The target is a methylated-DNA--[protein]-cysteine S-methyltransferase from Actinomycetota, a type of enzyme that repairs DNA by moving a stray methyl group onto one of its own cysteines. The sequence used here may cover just one domain.

Target sequence: MQRAVRSAPYPTEWGPGWVCWDPTGIVHIDLPGAVRPAADNHTIPPEVSALCASLEAYFAGIGELPAAPGLVARAGTTPWRAAVYRIVSAIVTGTTMTYTEVAAAAARPGAARAVGAAMAANPFAPVIPCHRVVGSDGSLRGYRGGVAMKQRLLAMEGSP

The starting design is a 63-residue minibinder: RRRRTRRERRRELQRYRARLLIRLIKEEAQEPNPGETDDERFRRVVRIFDRYWEEFQRRYARA

The site combines a helical stretch of the target from Pro79 to Ala90, the loop that follows it, and another helix running through Ala105 into the loop at Ala107 and Arg108. The binder meets this surface with two helices. All structures here are computed, and every change in binding is a prediction rather than a measurement. Each step makes one or more substitutions in the reference, the best design so far, and is compared with it.

Step 1 makes V46A in the binder's second helix, where Val46 lies against the target's Ala82, Ala83 and Arg86. The variant ranks better and becomes the reference. Ala46 touches only Arg86, and the binder's Asp50 now nestles against that arginine as well as forming a salt bridge with it. A separate salt bridge, from binder Arg11 to target Glu64, is lost. Alanine suits a helix better than valine does, and its smaller size may let this helix settle closer to Arg86.

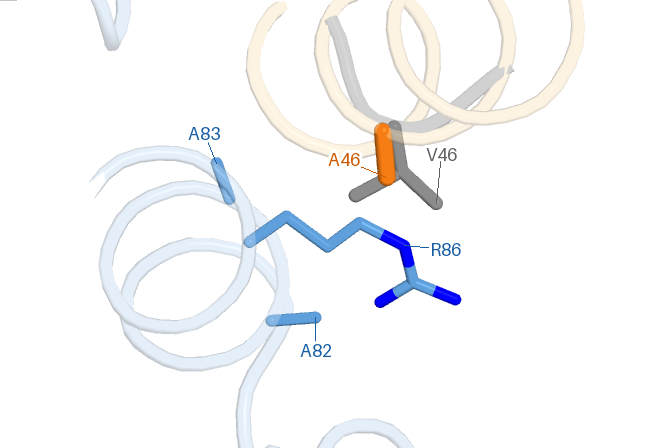
V46A beside the target's Ala82, Ala83 and Arg86, with the old side chain in gray, the new one in orange and target residues in blue. Each close-up shows one of several predicted models, with close polar atoms joined by dashes; the text goes by what most predictions agree on, which may be fewer bonds.

In step 2, A18M lengthens a first-helix residue that only grazes the target's Ala90 and Val92. The ranking is about the same, so the reference stays. The pose shifts and Met18 reaches target Met97. Binder Ile22 trades Ile87 for Glu101 and Ala105, while binder Gln14 picks up Val92 and Arg15 lets go of Val92 and Thr95. The gains and losses appear to cancel.

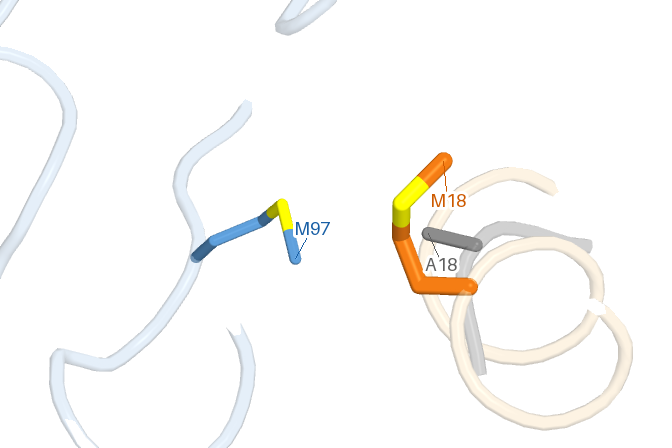
A18M and the target's Met97, with the old binder laid onto the new pose.

Step 3 tries F42M. The binder's Phe42, in the second helix, rests against Pro79, Trp80 and Arg108 of the target. This design ranks far worse. Met42 keeps the same partners, and although binder Arg41 loses its packing against Ala107, a few contacts appear elsewhere. A flexible chain may fill this space less well than a flat ring, but the contacts do not explain so large a drop.

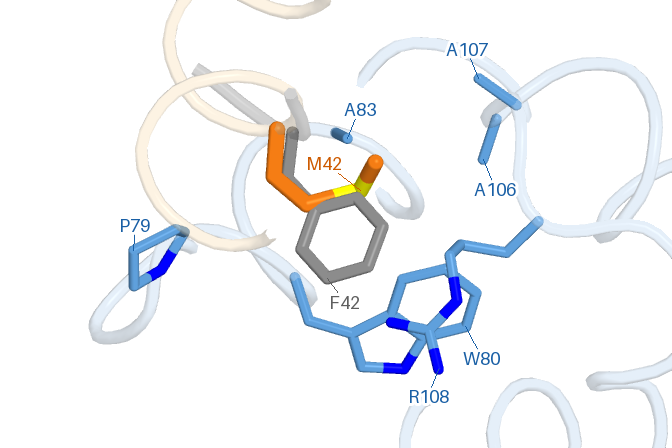
F42M among the target's Pro79, Trp80, Ala107 and Arg108.

Step 4 combines R41H, F42L and F49N in the second helix. Binder Arg41 lies against target Ala107 and hydrogen-bonds to its backbone, Phe42 sits by Pro79, Trp80 and Arg108, and Phe49 covers Arg86, Ile87 and Ala90. The result ranks far worse, and the binder can no longer be placed reliably. Putting a small polar amide over a largely nonpolar patch is a plausible cost, though the three effects cannot be separated.

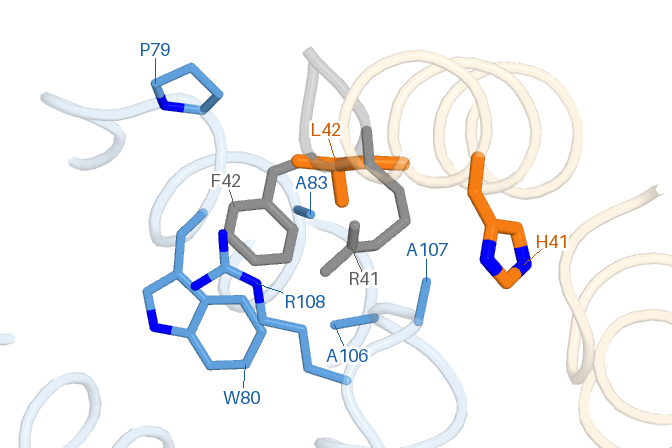
F42L and R41H near the target's Pro79, Trp80, Ala107 and Arg108.

I25L, F49Y and D50S make up step 5. The binder's Ile25, on the first helix, and Phe49 both touch target Ile87, while Asp50 pairs with Arg86. Together the substitutions rank far worse and leave the binding mode uncertain. Serine cannot form the salt bridge, and tyrosine brings a hydroxyl that may be awkward to bury. Either could contribute, as could the reshaped side chain at 25.

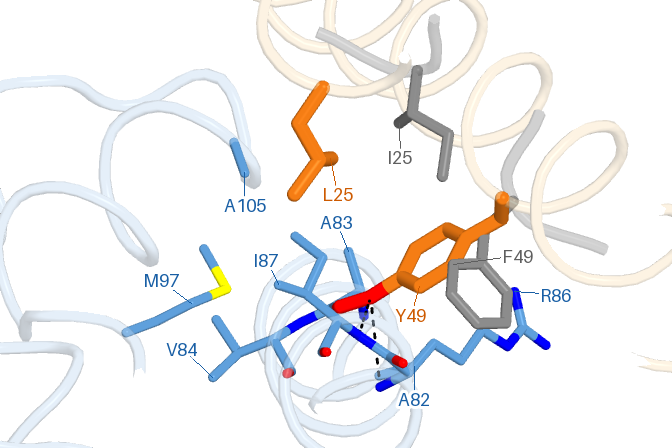
F49Y and I25L near the target's Ala83, Arg86, Ile87 and Ala105.

Step 6 is A29I, late in the first helix, where the binder's alanine just brushes target Ala107. It ranks worse. Ile29 does make firmer contact with Ala107, so an added contact is not necessarily a gain. The branched side chain may be a poor fit at this end of the helix.

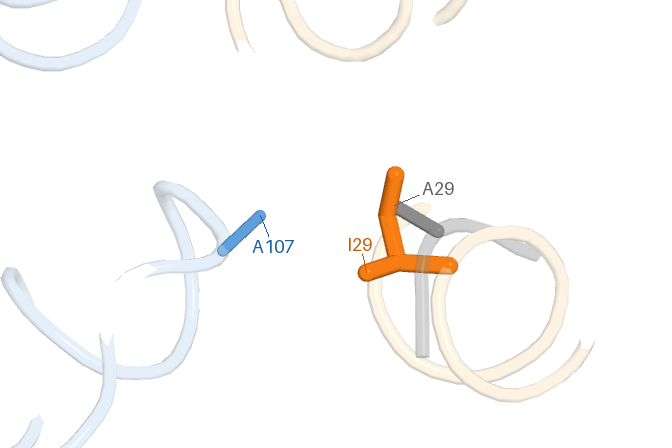
A29I next to the target's Ala107.

Step 7 brings together A29S, R41Q and F49I. Binder residues Ala29 and Arg41 both border target Ala107, and Phe49 spans Arg86, Ile87 and Ala90. The variant ranks far worse, with no dependable model of the complex. Isoleucine keeps position 49 hydrophobic but lacks the ring's broad face, which might matter. So might the changes beside Ala107.

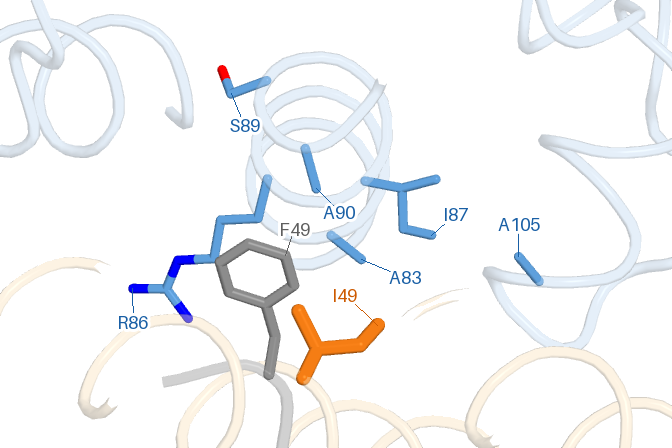
F49I with the target's Arg86, Ile87 and Ala90.

In step 8 the substitutions are R15Y, R43H and F49V. The binder's Arg15 lies along the target loop at Val92 and Thr95, Arg43 touches Pro79, and Phe49 sits over Arg86, Ile87 and Ala90. This combination ranks far worse, and its placement is unresolved. All four designs that replace Phe49 have fared badly, which suggests the ring is valuable, but each carries other substitutions too.

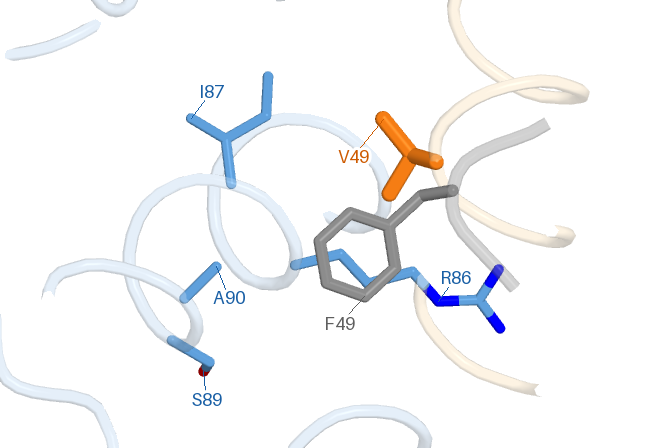
F49V facing the target's Arg86, Ile87, Ser89 and Ala90.

Step 9 makes R43Q alone, changing a second-helix arginine that leans on target Pro79. The design ranks far worse. Gln43 still touches Pro79, and the contact that disappears, between binder Ile22 and target Ile87, was also lost in step 2 with no net penalty. The contacts therefore give no clear explanation. Arginine's charge or length may help to steady the binder itself.

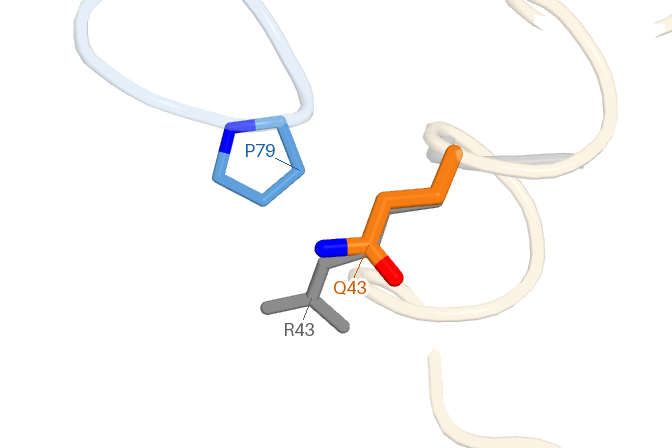
R43Q beside the target's Pro79.

Step 10 tests D39V. The binder's Asp39 sits near the start of the second helix and also touches target Pro79. With valine there, the design ranks far worse and has no trustworthy bound position. Aspartate often stabilizes the first turn of a helix, whereas valine is a poor helix former, so the cost may lie in the binder's own structure.

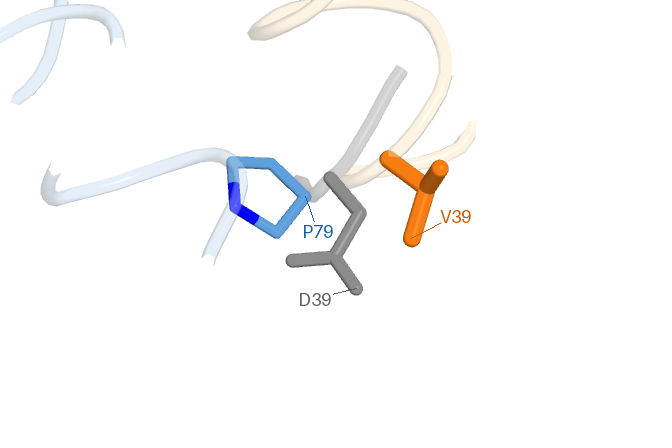
D39V and the target's Pro79, with the variant laid onto the earlier design's pose.

A18G, in step 11, removes the binder methyl group that skims the target's Ala90 and Val92. The ranking is essentially unchanged, and the reference is kept. Gly18 remains at the fringe of the same residues, and binder Ile22 gains contact with Ala90. Since neither enlarging nor shrinking it makes much difference, position 18 seems to contribute little in this reference.

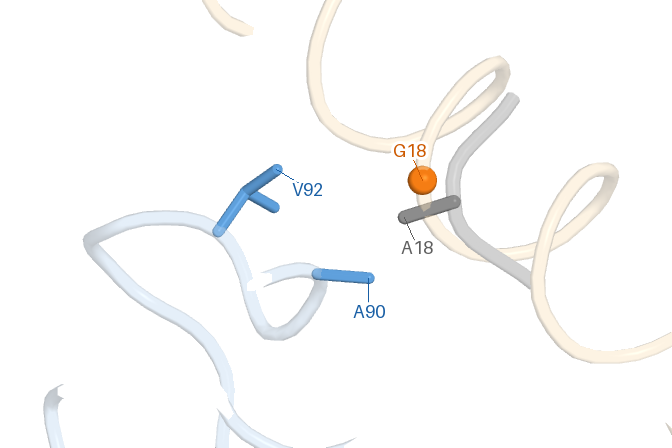
A18G near the target's Ala90 and Val92.

Step 12 makes D50N, replacing the binder aspartate that lies against target Arg86 and forms a salt bridge with it. The variant ranks far worse, and the prediction cannot settle on a complex. Asparagine is almost the same size and shape but neutral, so the negative charge is probably an important part of what Asp50 provides.

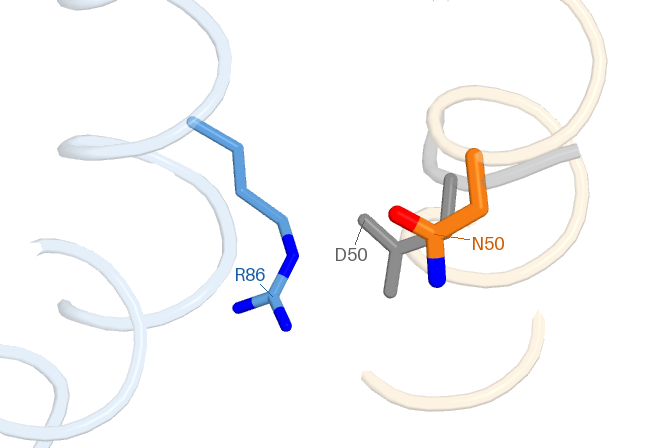
D50N and the target's Arg86, with the variant laid onto the earlier design's pose.

Step 13 joins A18M, K26I and F42A. On the binder's first helix, Ala18 lightly touches the target's Ala90 and Val92, and Lys26 lies against Ala105. On the second, Phe42 contacts Pro79, Trp80 and Arg108. The combination ranks better and becomes the reference, carrying V46A with it.

Met18 now fits against Ala90, Ile91, Val92 and Thr95, Ile26 covers Ala104 and Ala105, and Ala42 touches only Pro79. Binder Ile22 moves from Ile87 to Met97, and Arg41 gives up its hydrogen bond to the Ala107 backbone. Removing the ring may let the binder reseat so that its first helix makes better nonpolar contact. No single substitution can take the credit: A18M alone made little difference, and the other two are never tried separately. Despite step 3, position 42 evidently does not need an aromatic ring in every setting.

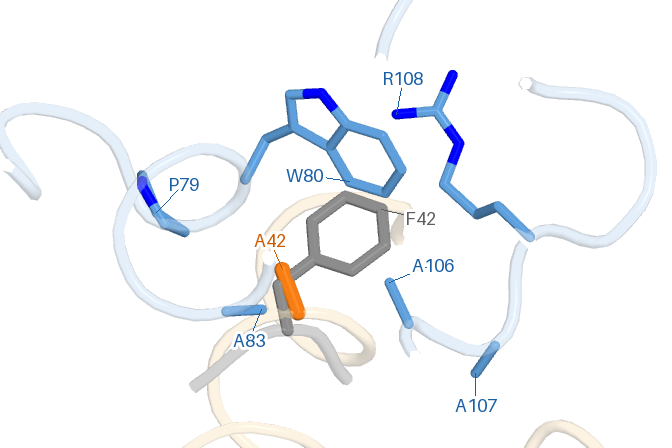
F42A with the target's Pro79, Trp80, Ala107 and Arg108.

Step 14 applies I22T, I25L and R47D to the new reference. Binder Ile22 rests on target Met97, Ile25 now only skirts Ala105, and Arg47, on the second helix, has no lasting contact with the target. The design ranks far worse. Thr22 makes only marginal contact with Met97 and Ala105, Met18 loses Ile91 and Val92, and Ile26 loses Ala105. Leu25 reaches Ile87 and binder Trp53 gains Ala90, but these apparently do not make up for the looser first helix.

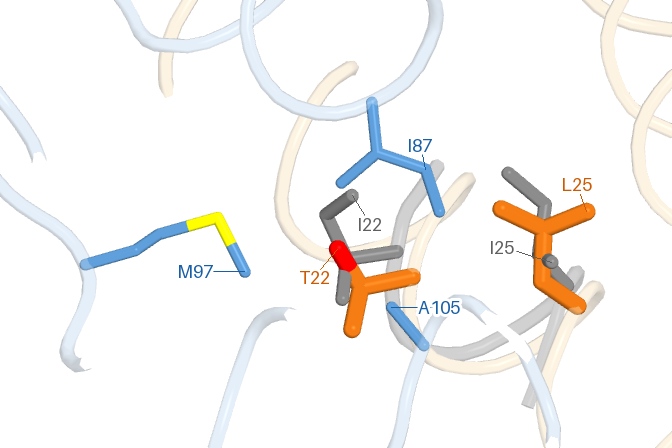
I22T and I25L among the target's Ile87, Met97 and Ala105.

Step 15 groups A29G, D50E and W53K. The binder's Ala29 and Trp53 lie at the edge of contact with target Ala107 and Ala90 respectively, and Asp50 holds Arg86. This variant ranks far worse and yields no credible docked structure. Glycine can weaken a helix, glutamate displaces the acidic group, and lysine adds positive charge in the neighborhood of Arg86. Any of these could be responsible.

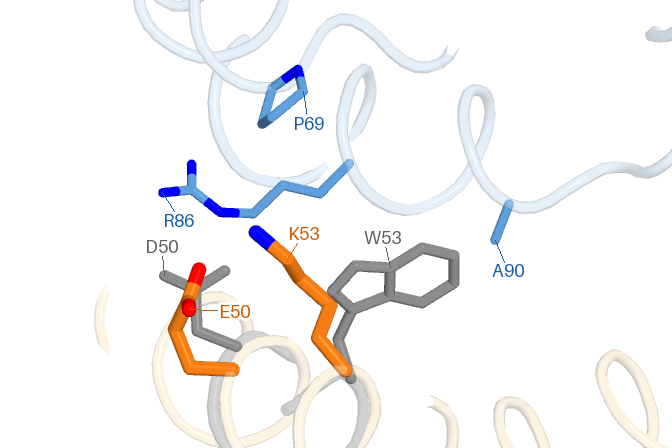
D50E and W53K near the target's Arg86 and Ala90, with the variant laid onto the earlier design's pose.

Step 16 isolates I22T, at the binder residue that contacts target Met97. On its own it ranks far worse. Thr22 sits against Ala105 instead, and binder Val45 loses its contact with Ala107, although Arg41 recovers the backbone hydrogen bond there. Threonine is branched like isoleucine but shorter and polar, so it probably serves this hydrophobic surface poorly. This substitution could by itself account for the drop in step 14.

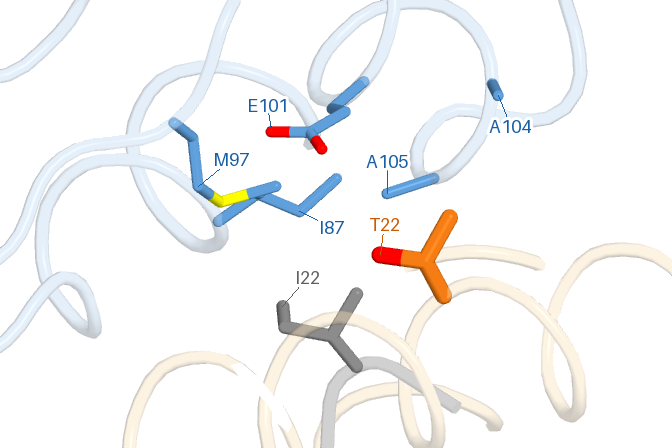
I22T with the target's Ile87, Met97 and Ala105.

In step 17, D50E is made alone, lengthening the binder's partner for target Arg86 by one methylene group. The design ranks far worse, and where it would sit is unclear. Glutamate keeps the negative charge, so charge alone is not enough. Taken with D50N, this suggests that the pairing needs both a carboxylate and aspartate's short reach.

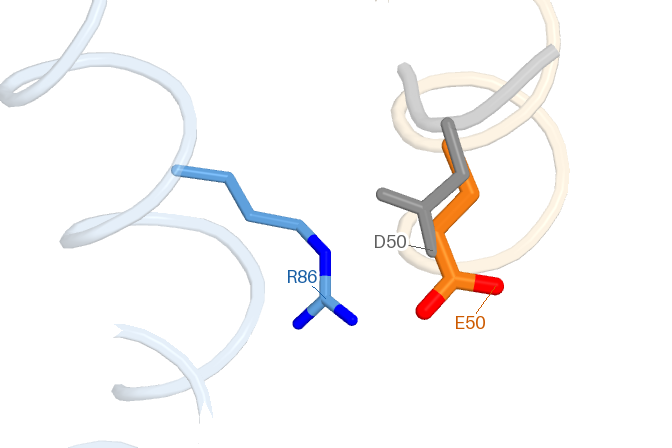
D50E and the target's Arg86, with the variant laid onto the earlier design's pose.

Step 18 combines R23P, D50E and W53K. Binder Arg23, in the first helix, makes no consistent contact with the target, Asp50 pairs with Arg86, and Trp53 glances off Ala90. The variant ranks far worse, again without a reliable placement. Proline is likely to disrupt the helix, but D50E already gives this result alone, so little can be concluded about the other two.

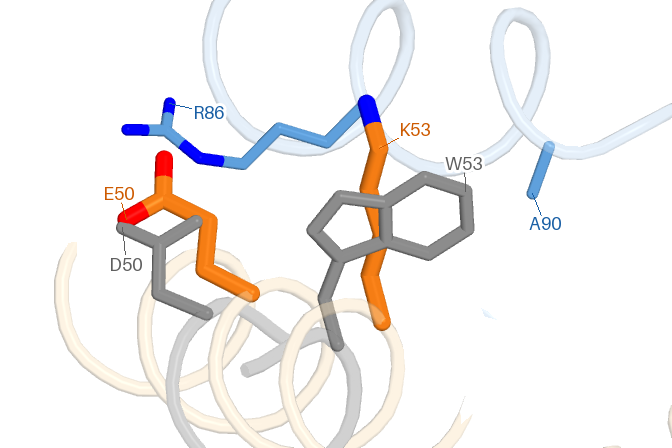
W53K and D50E near the target's Arg86 and Ala90, with the variant laid onto the earlier design's pose.

The best design overall is the one from step 13, carrying A18M, K26I, F42A and V46A. It ranks far better than the starting design, and its interface is predicted with confidence.

Final sequence: RRRRTRRERRRELQRYRMRLLIRLIIEEAQEPNPGETDDERARRVARIFDRYWEEFQRRYARA

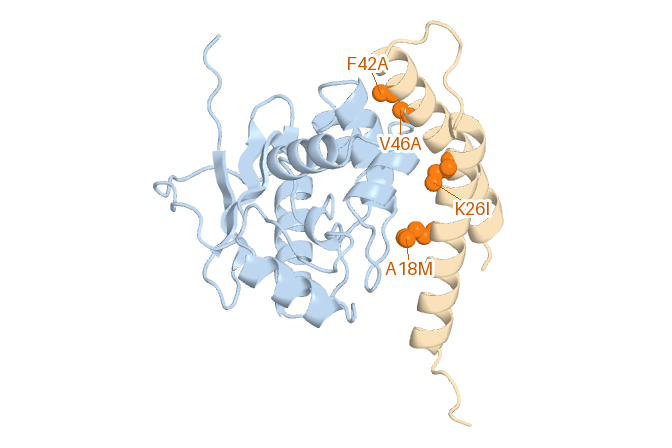
The whole final complex, with the target in pale blue, the binder in pale orange and the side chains that differ from the start as orange spheres.

For this target, the predictions favor a mostly nonpolar interface with one precisely placed salt bridge. On the binder's second helix, that means aspartate at 50 against the target's Arg86, with a small alanine at 46 alongside. Phe49 over Arg86, Ile87 and Ala90 appears worth keeping, although it is never replaced alone, and Val45 covers Ala83, Ala106 and Ala107 in the model without having been varied. Beside the target's Pro79, the predictions favor retaining Asp39 and Arg43, for reasons the contacts leave open.

On the first helix, they favor hydrophobic Ile22 against the target's Met97. Met18 against the Ala90 to Thr95 stretch and Ile26 against Ala104 and Ala105 are supported as a set with Ala42. They argue against neutralizing or lengthening Asp50, putting a small polar residue at 22, adding branched bulk at 29 or 39, and swapping in glutamine at 43 or methionine for Phe42.